Designing a minibinder against a GIY-YIG domain protein

The target is a GIY-YIG domain-containing protein from Planctobacterium marinum, possibly a single domain of it.

Target sequence: MVAKTLMWFVYLLRVQQSQALYCGISNDLEARIASHRKGTGAKYLRNKPFELVWFMALEGRSLASKYEYQIKRLPKKEKERLVQNAPHPVHFDFSDQQ

The site spans a helix (L29, E30, I33, R37), strands (including M7, F9, F55 and A57 to E59), the N-terminus and a loop running from P87 to D96. A 92-residue minibinder meets it with its first two helices.

Starting design: SLKKKLKKFFKRVKKYVKEIKKIKDEKEKELQLEGYAIAFRAVIKEHAEQLFKIVKDPKKKERLIKKYKEIIDKDPNPFEKLIELLEEILED

The predicted pose of the binder on its target:
């Protein structure tokens, strides 16, 4: 079992209205997403609905920071490729279809 | 329909977990399993109200919501039980 204090995530959130992709890192993904929704996280995400669309689980903050730096520098088209090619299913369309 | 979309999502979840279990490096396998379990839990918690709208029978719905809360609040190893819960939500 990997110690929880060593596990870090780099992740992409899709802002629903603009379709922009926000990149961040955290050692507590669930809590970080909750803070973004409350408006106590990133200023950019305040009052903007979003979805988790991509992530990597990594050992240690240093590695997560390296990926964050690399991902933030990618053109949007390349970030979209990460999402499209994601091996993990975290993206689910919950749109209301009566 | 939401149920149909969830069935497709669930098939992808099972396939992905199966692929992680093929990882030879035990440290890497554990990292990927635990990492996905955390991300999966976050997604399920985010959409729990919509997921339970799939369950039409009020008695079944109440039972599954209670089971969900016990898993989320009390279970130290919730991933496998959340998978089982999704199977029950999808059952007729």
């Amino acid at each position: 079992m990997v110690a929880k204090t060593l596990m870090w995530f780099v992740y992409l959130l899709r802002v629903q209205q603009s379709q922009a992709l926000y990149c961040g890192i955290s050692n507590d993904l669930e809590a970080r997403i909750a803070s973004h929704r409350k408006g106590t996280g990133a200023k950019y995400l305040r009052n903007k609905p979003f979805e988790l669309v991509w992530f990597m689980a990594l050992e240690g903050r240093s590695l997560a920071s390296k990926y964050e730096y690399q991902i933030k520098r990618l053109p949007k088209k390349e970030k979209e490729r990460l999402v499209q090619n994601a091996p993990h299913p975290v993206h689910f369309d919950f749109s209301d279809q009566q | 329909s939401l149920k149909k979309k969830l069935k497709k999502f669930f098939k992808r979840v099972k396939k992905y977990v199966k692929e992680i279990k093929k990882i030879k490096d035990e440290k890497e396998k554990e990292l990927q399993l635990e990492g996905y379990a955390i991300a999966f839990r976050a997604v399920i918690k985010e959409h729990a109200e919509q997921l339970f709208k799939i369950v039409k029978d009020p008695k079944k719905k109440e039972r599954l919501i209670k089971k969900y809360k016990e898993i989320i609040d009390k279970d130290p190893n919730p991933f496998e039980k959340l998978i089982e819960l999704l199977e029950e939500i999808l059952e007729d």

Every structure and binding effect here is computed, not measured. Each mutant is built on the incumbent, the best design so far, and its edits are kept only if it takes over. Edits name binder residues, and the residues they touch are the target's.

1. Q: What follows from V13G+Y36R+A39L? V13 touches P89, A39 touches F55, and Y36 lies against F55, H88, P89 and V90, hydrogen-bonding to the P89 backbone.

A: Predicted affinity decreases sharply, and no reliable pose emerges. Burying a charge where an aromatic ring sat is a plausible cause, though glycine may also weaken the first helix.

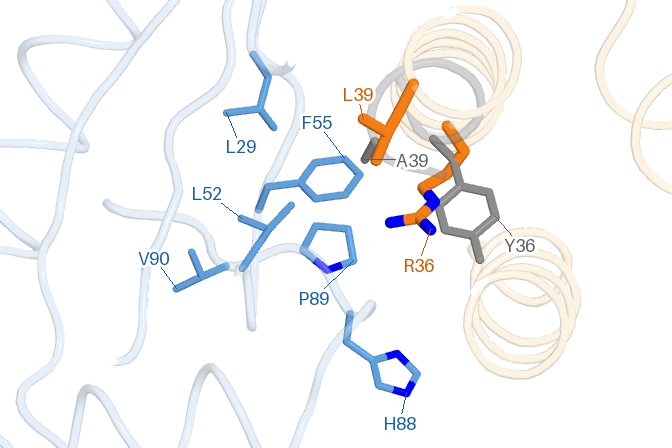
Y36R and A39L near target F55, H88, P89 and V90, with old side chains gray, new ones orange and target residues blue. These views use one predicted model apiece and draw its polar contacts as dashes; the text counts only contacts that most of the models share.

2. Q: How does Y16S+Y36L+Q50Y fare? Y16 covers P87, H88 and P89, Y36 spans F55 and that loop, and Q50 grazes F94.

A: It underperforms badly in silico. S16 keeps only P87, L36 only F55, and Y50 finds no steady partner. The loop probably needs the broad rings it has lost.

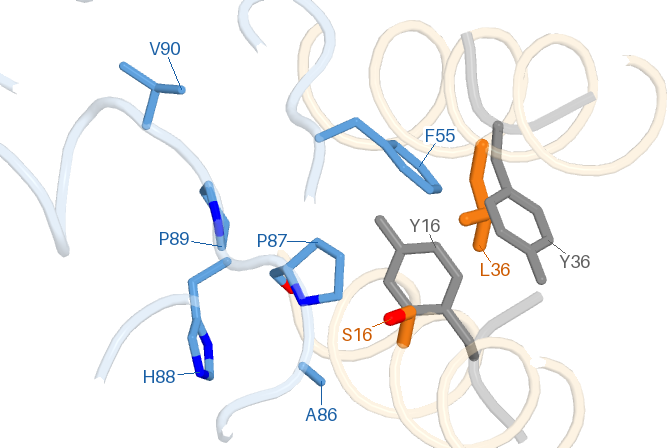
Y36L and Y16S beside target F55 and P87 to V90.

3. Q: What about R12S+L31F+A42I? R12 touches P89, L31 meets V2, M7, A57 and L58, and A42 touches target E30.

A: This mutant is predicted to boost binding and becomes the incumbent. S12 keeps P89, F31 trades V2 for E59, and I42 adds L29 and I33. Fuller hydrophobic packing may outweigh the lost salt bridge between binder K5 and target D93, though no single edit can be credited.

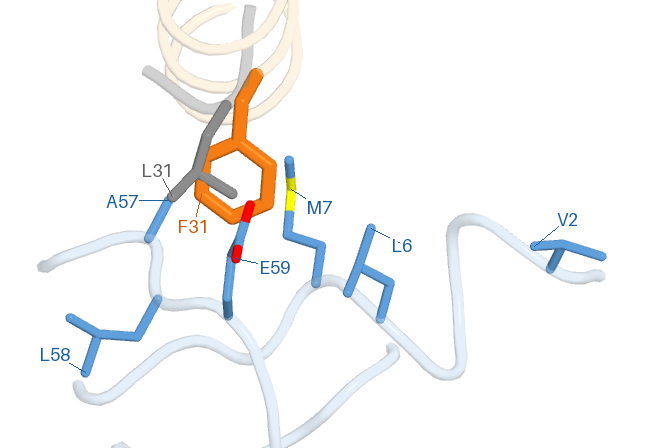
L31F among target M7, A57, L58 and E59.

4. Q: What does F9Q+G35Y+K45N do? Binder F9 rests on P89, V90 and F92, G35 barely reaches target M7, F9, F55 and A57, and K45 pairs with target E30.

A: It is expected to hurt severely, leaving the placement uncertain. Tyrosine may not fit where glycine faces the strands, and the other edits remove a ring and a charge.

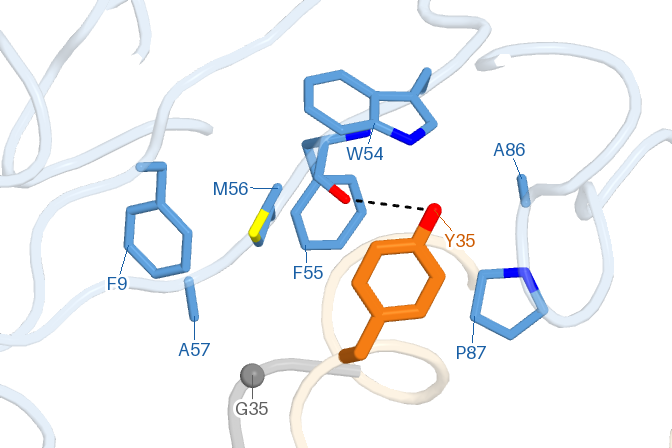
G35Y near target F9, F55 and A57.

5. Q: Where does A39L+R41M+I42L lead? A39 touches F55, R41 forms a salt bridge with target E30, and I42 contacts L29, E30 and I33.

A: Predicted affinity decreases steeply. L39 adds target F9 and L29, but M41 has no lasting contact and L42 loses I33. Extra packing seemingly cannot repay those losses, or leucine may crowd position 39.

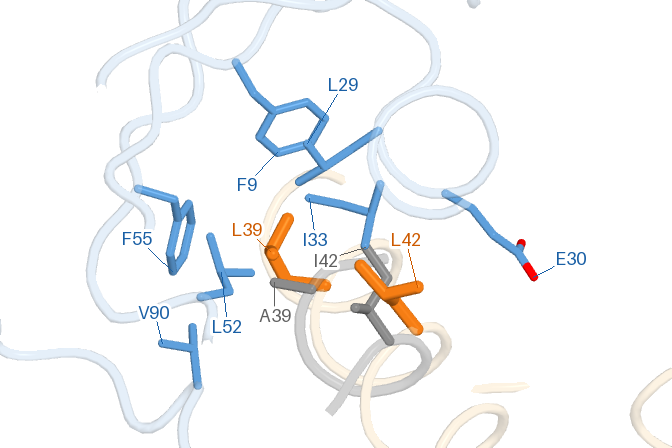
I42L and A39L near target F9, L29, E30, I33 and F55.

6. Q: And Y16H+F31L+K45Y? Y16 lies along P87 to P89, F31 covers M7 and A57 to E59, and K45 pairs with target E30.

A: The set is predicted to destabilize the complex greatly. H16 adds hydrogen bonds to H88 and the P87 backbone, but L31 swaps E59 for V2 and Y45 only brushes target E30. The lost ring and salt bridge probably count for more than the new bonds.

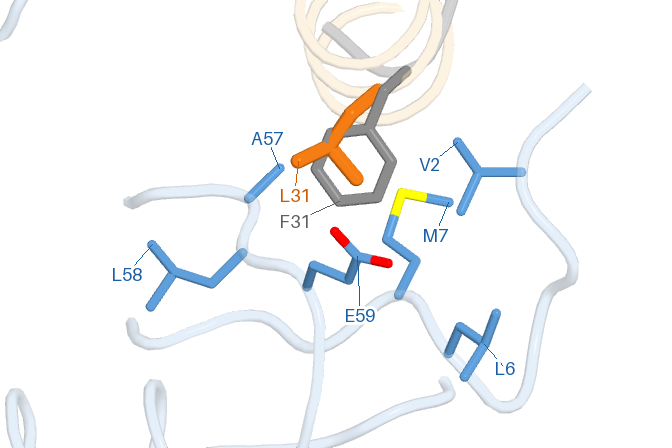
F31L beside target V2, M7 and A57 to E59.

7. Q: What comes of L6F+E34L+G35L? Binder L6 skims F92, E34 touches M7, and G35 sits just off the strands.

A: The mutant falls far short in silico and cannot be placed with confidence. As in mutant 4, bulk at 35 may hold the helix away from the target.

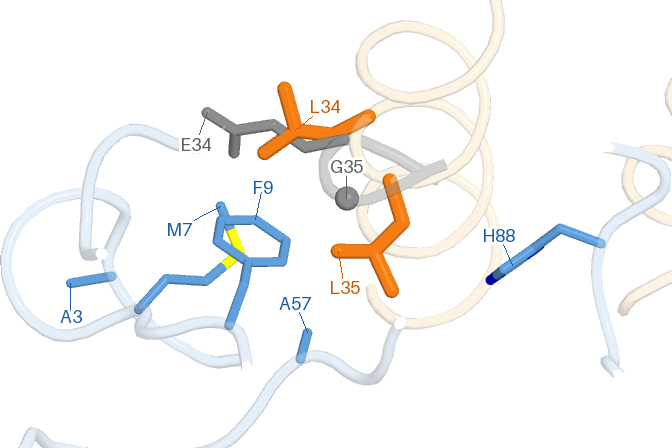
G35L and E34L near target M7, F9 and A57.

8. Q: How does G35A+Y36F+D73S compare? G35 hardly touches the strands, Y36 contacts F55, H88 and P89 and bonds to the P89 backbone, and D73, on the third helix, has no steady target contact.

A: It outperforms in silico and is the new incumbent. A35 settles against target M7 and F9, F36 keeps the packing without the hydrogen bond, and S73 stays off the interface. A methyl group plausibly fills a small gap and steadies the helix, although the edits are not tested separately.

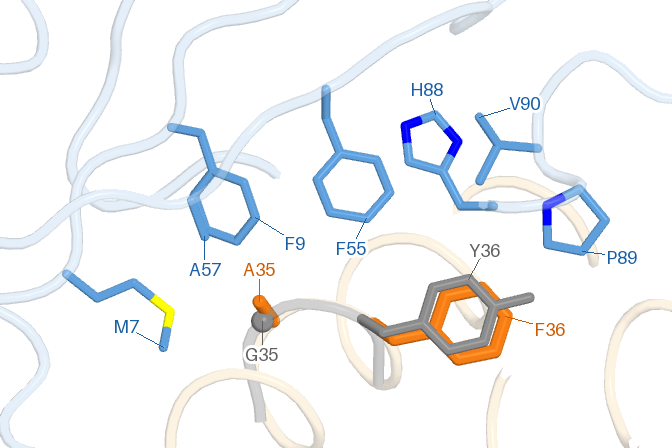
Y36F and G35A against target M7, F9, F55, H88 and P89.

9. Q: What happens with H47K+E49D+Q50E? H47 touches F94, E49 has no regular partner, and Q50 brushes F94 to D96.

A: Predicted affinity is essentially unchanged, so the incumbent stays. K47 reaches F92 and F94, E50 meets F94, and D49 remains free, while binder K8 loses F92 and binder F9 loses F94. This edge appears tolerant of polar swaps.

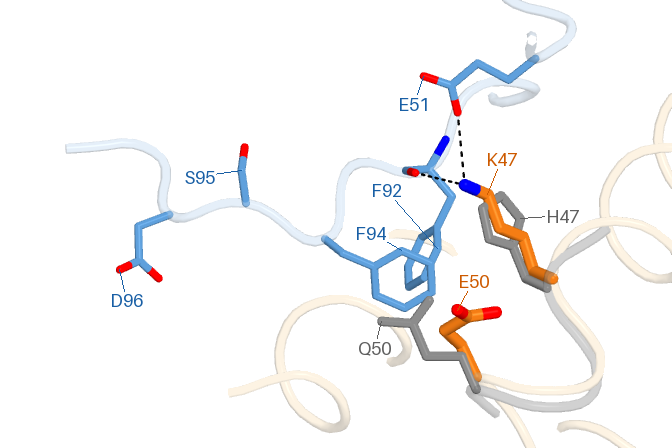
H47K and Q50E near target F92 and F94.

10. Q: What is the effect of V13L+F31W+K45F? V13 touches P89, F31 covers V2, M7 and A57 to E59, and K45 pairs with target E30.

A: It is predicted to diminish binding. W31 keeps most partners, exchanging V2 for target L6, but L13 barely meets P89 and F45 contacts nothing steadily. Those losses may matter more than the larger ring.

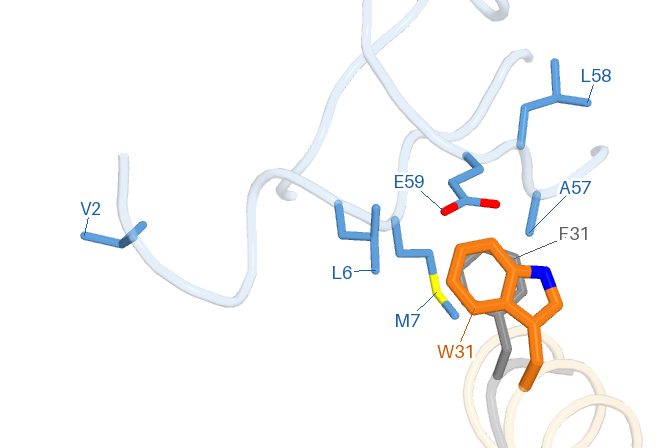
F31W among target L6, M7 and A57 to E59.

11. Q: How about F9S+Y16N+L51W? Binder F9 rests on P89, F92 and F94, Y16 on P87 to P89, and L51 on F94.

A: These edits are expected to hurt. S9 and N16 hydrogen-bond to the backbones of H91 and H88 respectively, and W51 adds F92, yet neither polar residue reaches P89. Hydrogen bonds again seem a poor exchange for aromatic packing.

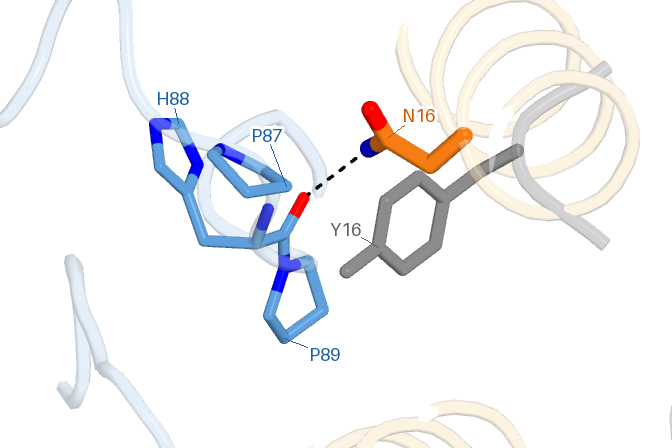
Y16N beside target P87, H88 and P89.

12. Q: What results from F31P+Q32N+R41L? F31 covers the patch around M7 and L58, Q32 grazes A57, and R41 pairs with target E30.

A: Predicted affinity decreases drastically, with no trustworthy pose. Proline probably disturbs the helix while removing a ring, and leucine cannot form a salt bridge.

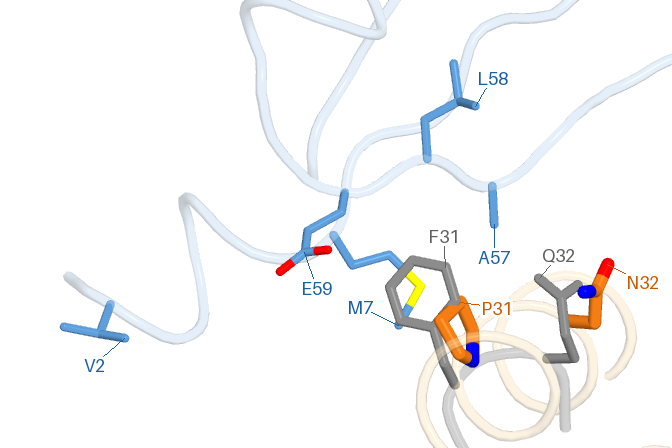
F31P and Q32N near target M7, A57 and L58.

13. Q: Where does F31L+V43A+L51N land? F31 spans V2, M7 and A57 to E59, V43 touches V90, and L51 touches F94.

A: It underperforms heavily in silico. A43 and N51 keep their partners, but L31 retains only M7, which A35 now loses. The smaller side chains likely loosen the fit.

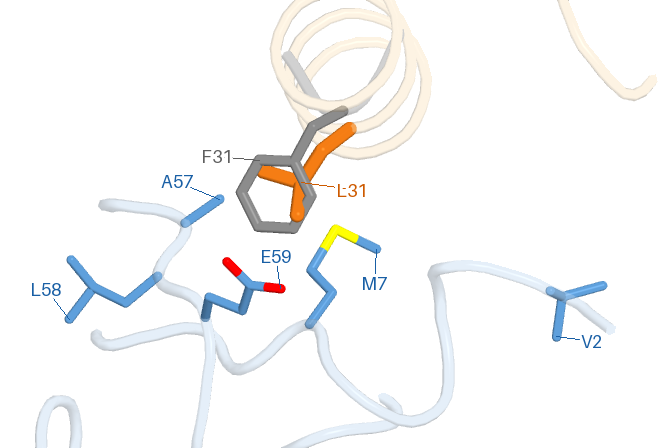
F31L near target V2, M7 and A57 to E59.

14. Q: What does F9M+E30V+A35V bring? Binder F9 contacts P89, F92 and F94, binder E30 bonds to the M1 backbone, and A35 touches target M7 and F9.

A: It is predicted to destabilize the complex severely, and no binding mode is convincing. Even valine may be too large at 35, though a ring and a hydrogen bond go too.

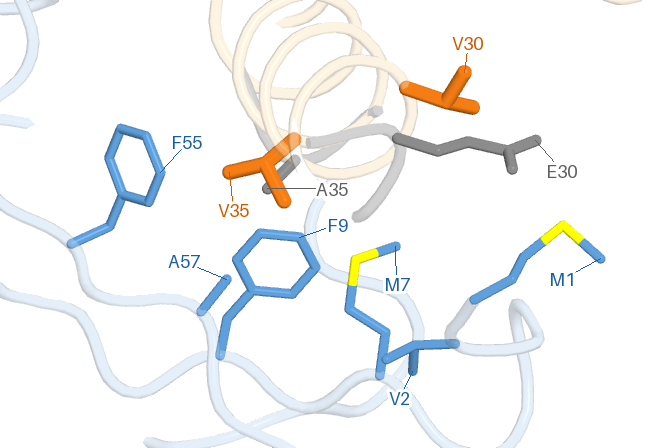
A35V and E30V near target M1, M7 and F9.

15. Q: And E34Y+I38M+Q50R? E34 touches M7, I38 touches target F9, and Q50 skims F94 to D96.

A: The trio is expected to hurt considerably. Y34 adds target K4, M38 adds target L29 and E30, and R50 meets F94, while the first helix's contacts shift around F92 and F94. The contacts do not explain so large a drop.

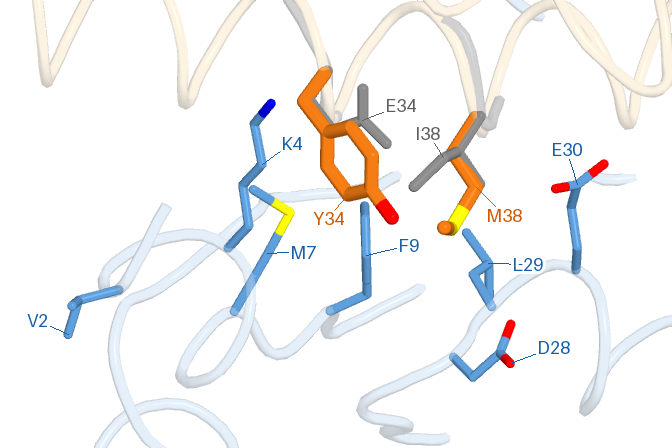
I38M and E34Y near target K4, M7, F9, L29 and E30.

16. Q: How does F31A+E34M+Q50E do? F31 covers V2, M7 and A57 to E59, E34 touches M7, and Q50 grazes F94 to D96.

A: Predicted affinity decreases markedly. A31 reaches only V2, M34 keeps M7, and E50 hardly meets F94. Since mutant 9 tolerates Q50E, the missing ring is the leading suspect.

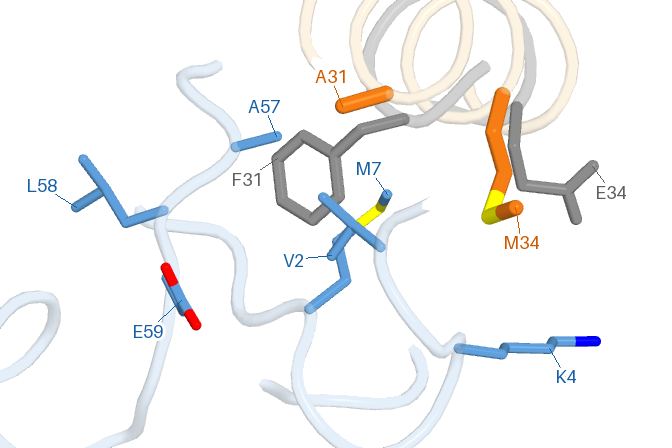
F31A and E34M near target V2, M7, A57 and L58.

17. Q: What follows from Y16T+A35F+I42W? Y16 lines P87 to P89, A35 touches target M7 and F9, and I42 nestles among target L29, E30, I33 and L52.

A: This is predicted to diminish binding greatly, and the pose is unresolved. Large rings probably overfill positions 35 and 42, while threonine offers the loop less surface.

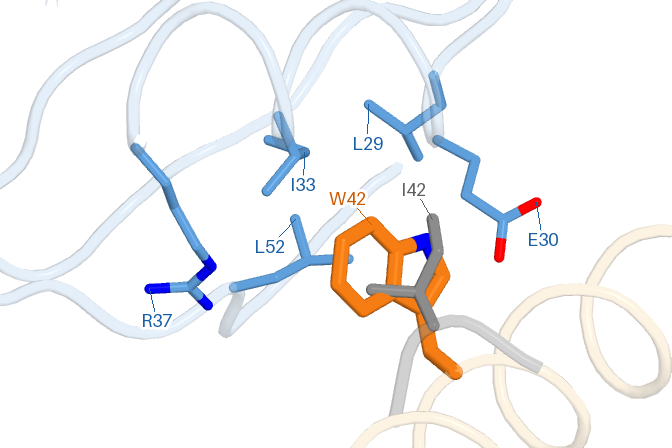
I42W near target L29, E30, I33 and L52.

18. Q: What about F9L+F31S+R41G? Binder F9 contacts P89, F92 and F94, F31 covers the M7 patch, and R41 pairs with target E30.

A: The mutant underperforms by a wide margin in silico. L9 loses F94, S31 scarcely reaches M7, and G41 has no stable partner. Weakening separate anchors together probably explains it.

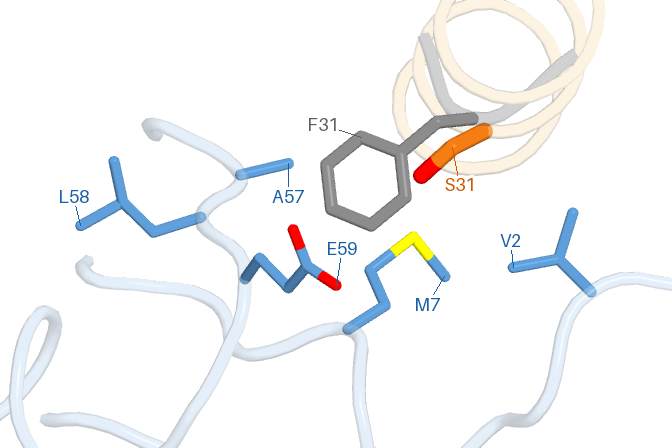
F31S beside target M7 and A57 to E59.

19. Q: What does L6E+E30M+F36W do? Binder L6 touches F94, binder E30 bonds to the M1 backbone, and F36 sits between F55, H88 and P89.

A: Predicted affinity decreases strongly. E6 and M30 make no persistent contact, W36 keeps only F55, and binder K5 loses F92, F94 and S95. Tryptophan may fit poorly against the loop, and glutamate is an unlikely partner for F94.

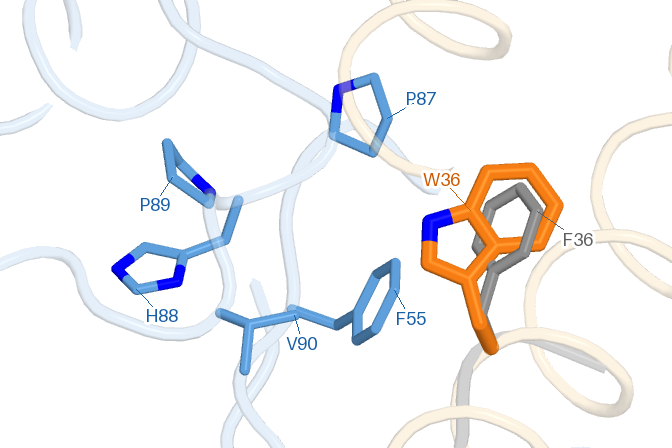
F36W near target F55, H88 and P89.

The best design overall is mutant 8, carrying R12S+L31F+G35A+Y36F+A42I+D73S. It outperforms the start in silico, and its interface is predicted with confidence.

Final design: SLKKKLKKFFKSVKKYVKEIKKIKDEKEKEFQLEAFAIAFRIVIKEHAEQLFKIVKDPKKKERLIKKYKEIISKDPNPFEKLIELLEEILED

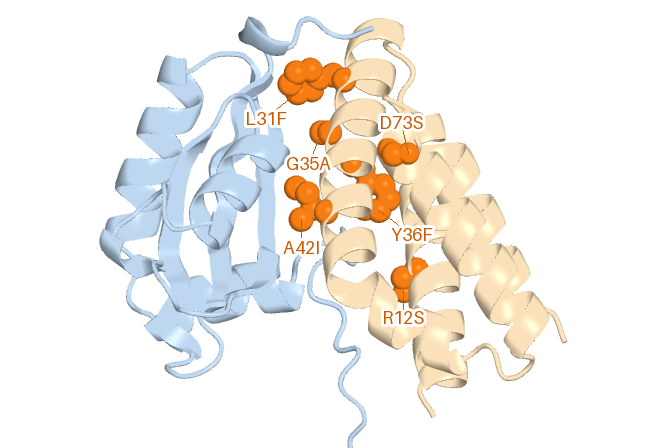
The final complex, with the target pale blue, the binder pale orange and side chains that differ from the start as orange spheres.

What does this target want? With the caution that edits always come in groups, the predictions favor a hydrophobic second helix: phenylalanine at 31 over M7 and A57 to E59, alanine at 35 against target M7 and F9, phenylalanine at 36 between F55 and the loop, and isoleucine at 42 beside L29 and I33. On the first helix, they favor aromatic binder residues F9 and Y16 around target P89. At the rim, they favor keeping R41 and K45 paired with target E30, while positions 47, 49 and 50 accept some polar swaps. They disfavor anything larger than alanine at 35 or 39, smaller or polar replacements for the rings, tryptophan at 36, and giving up those salt bridges for hydrophobic bulk.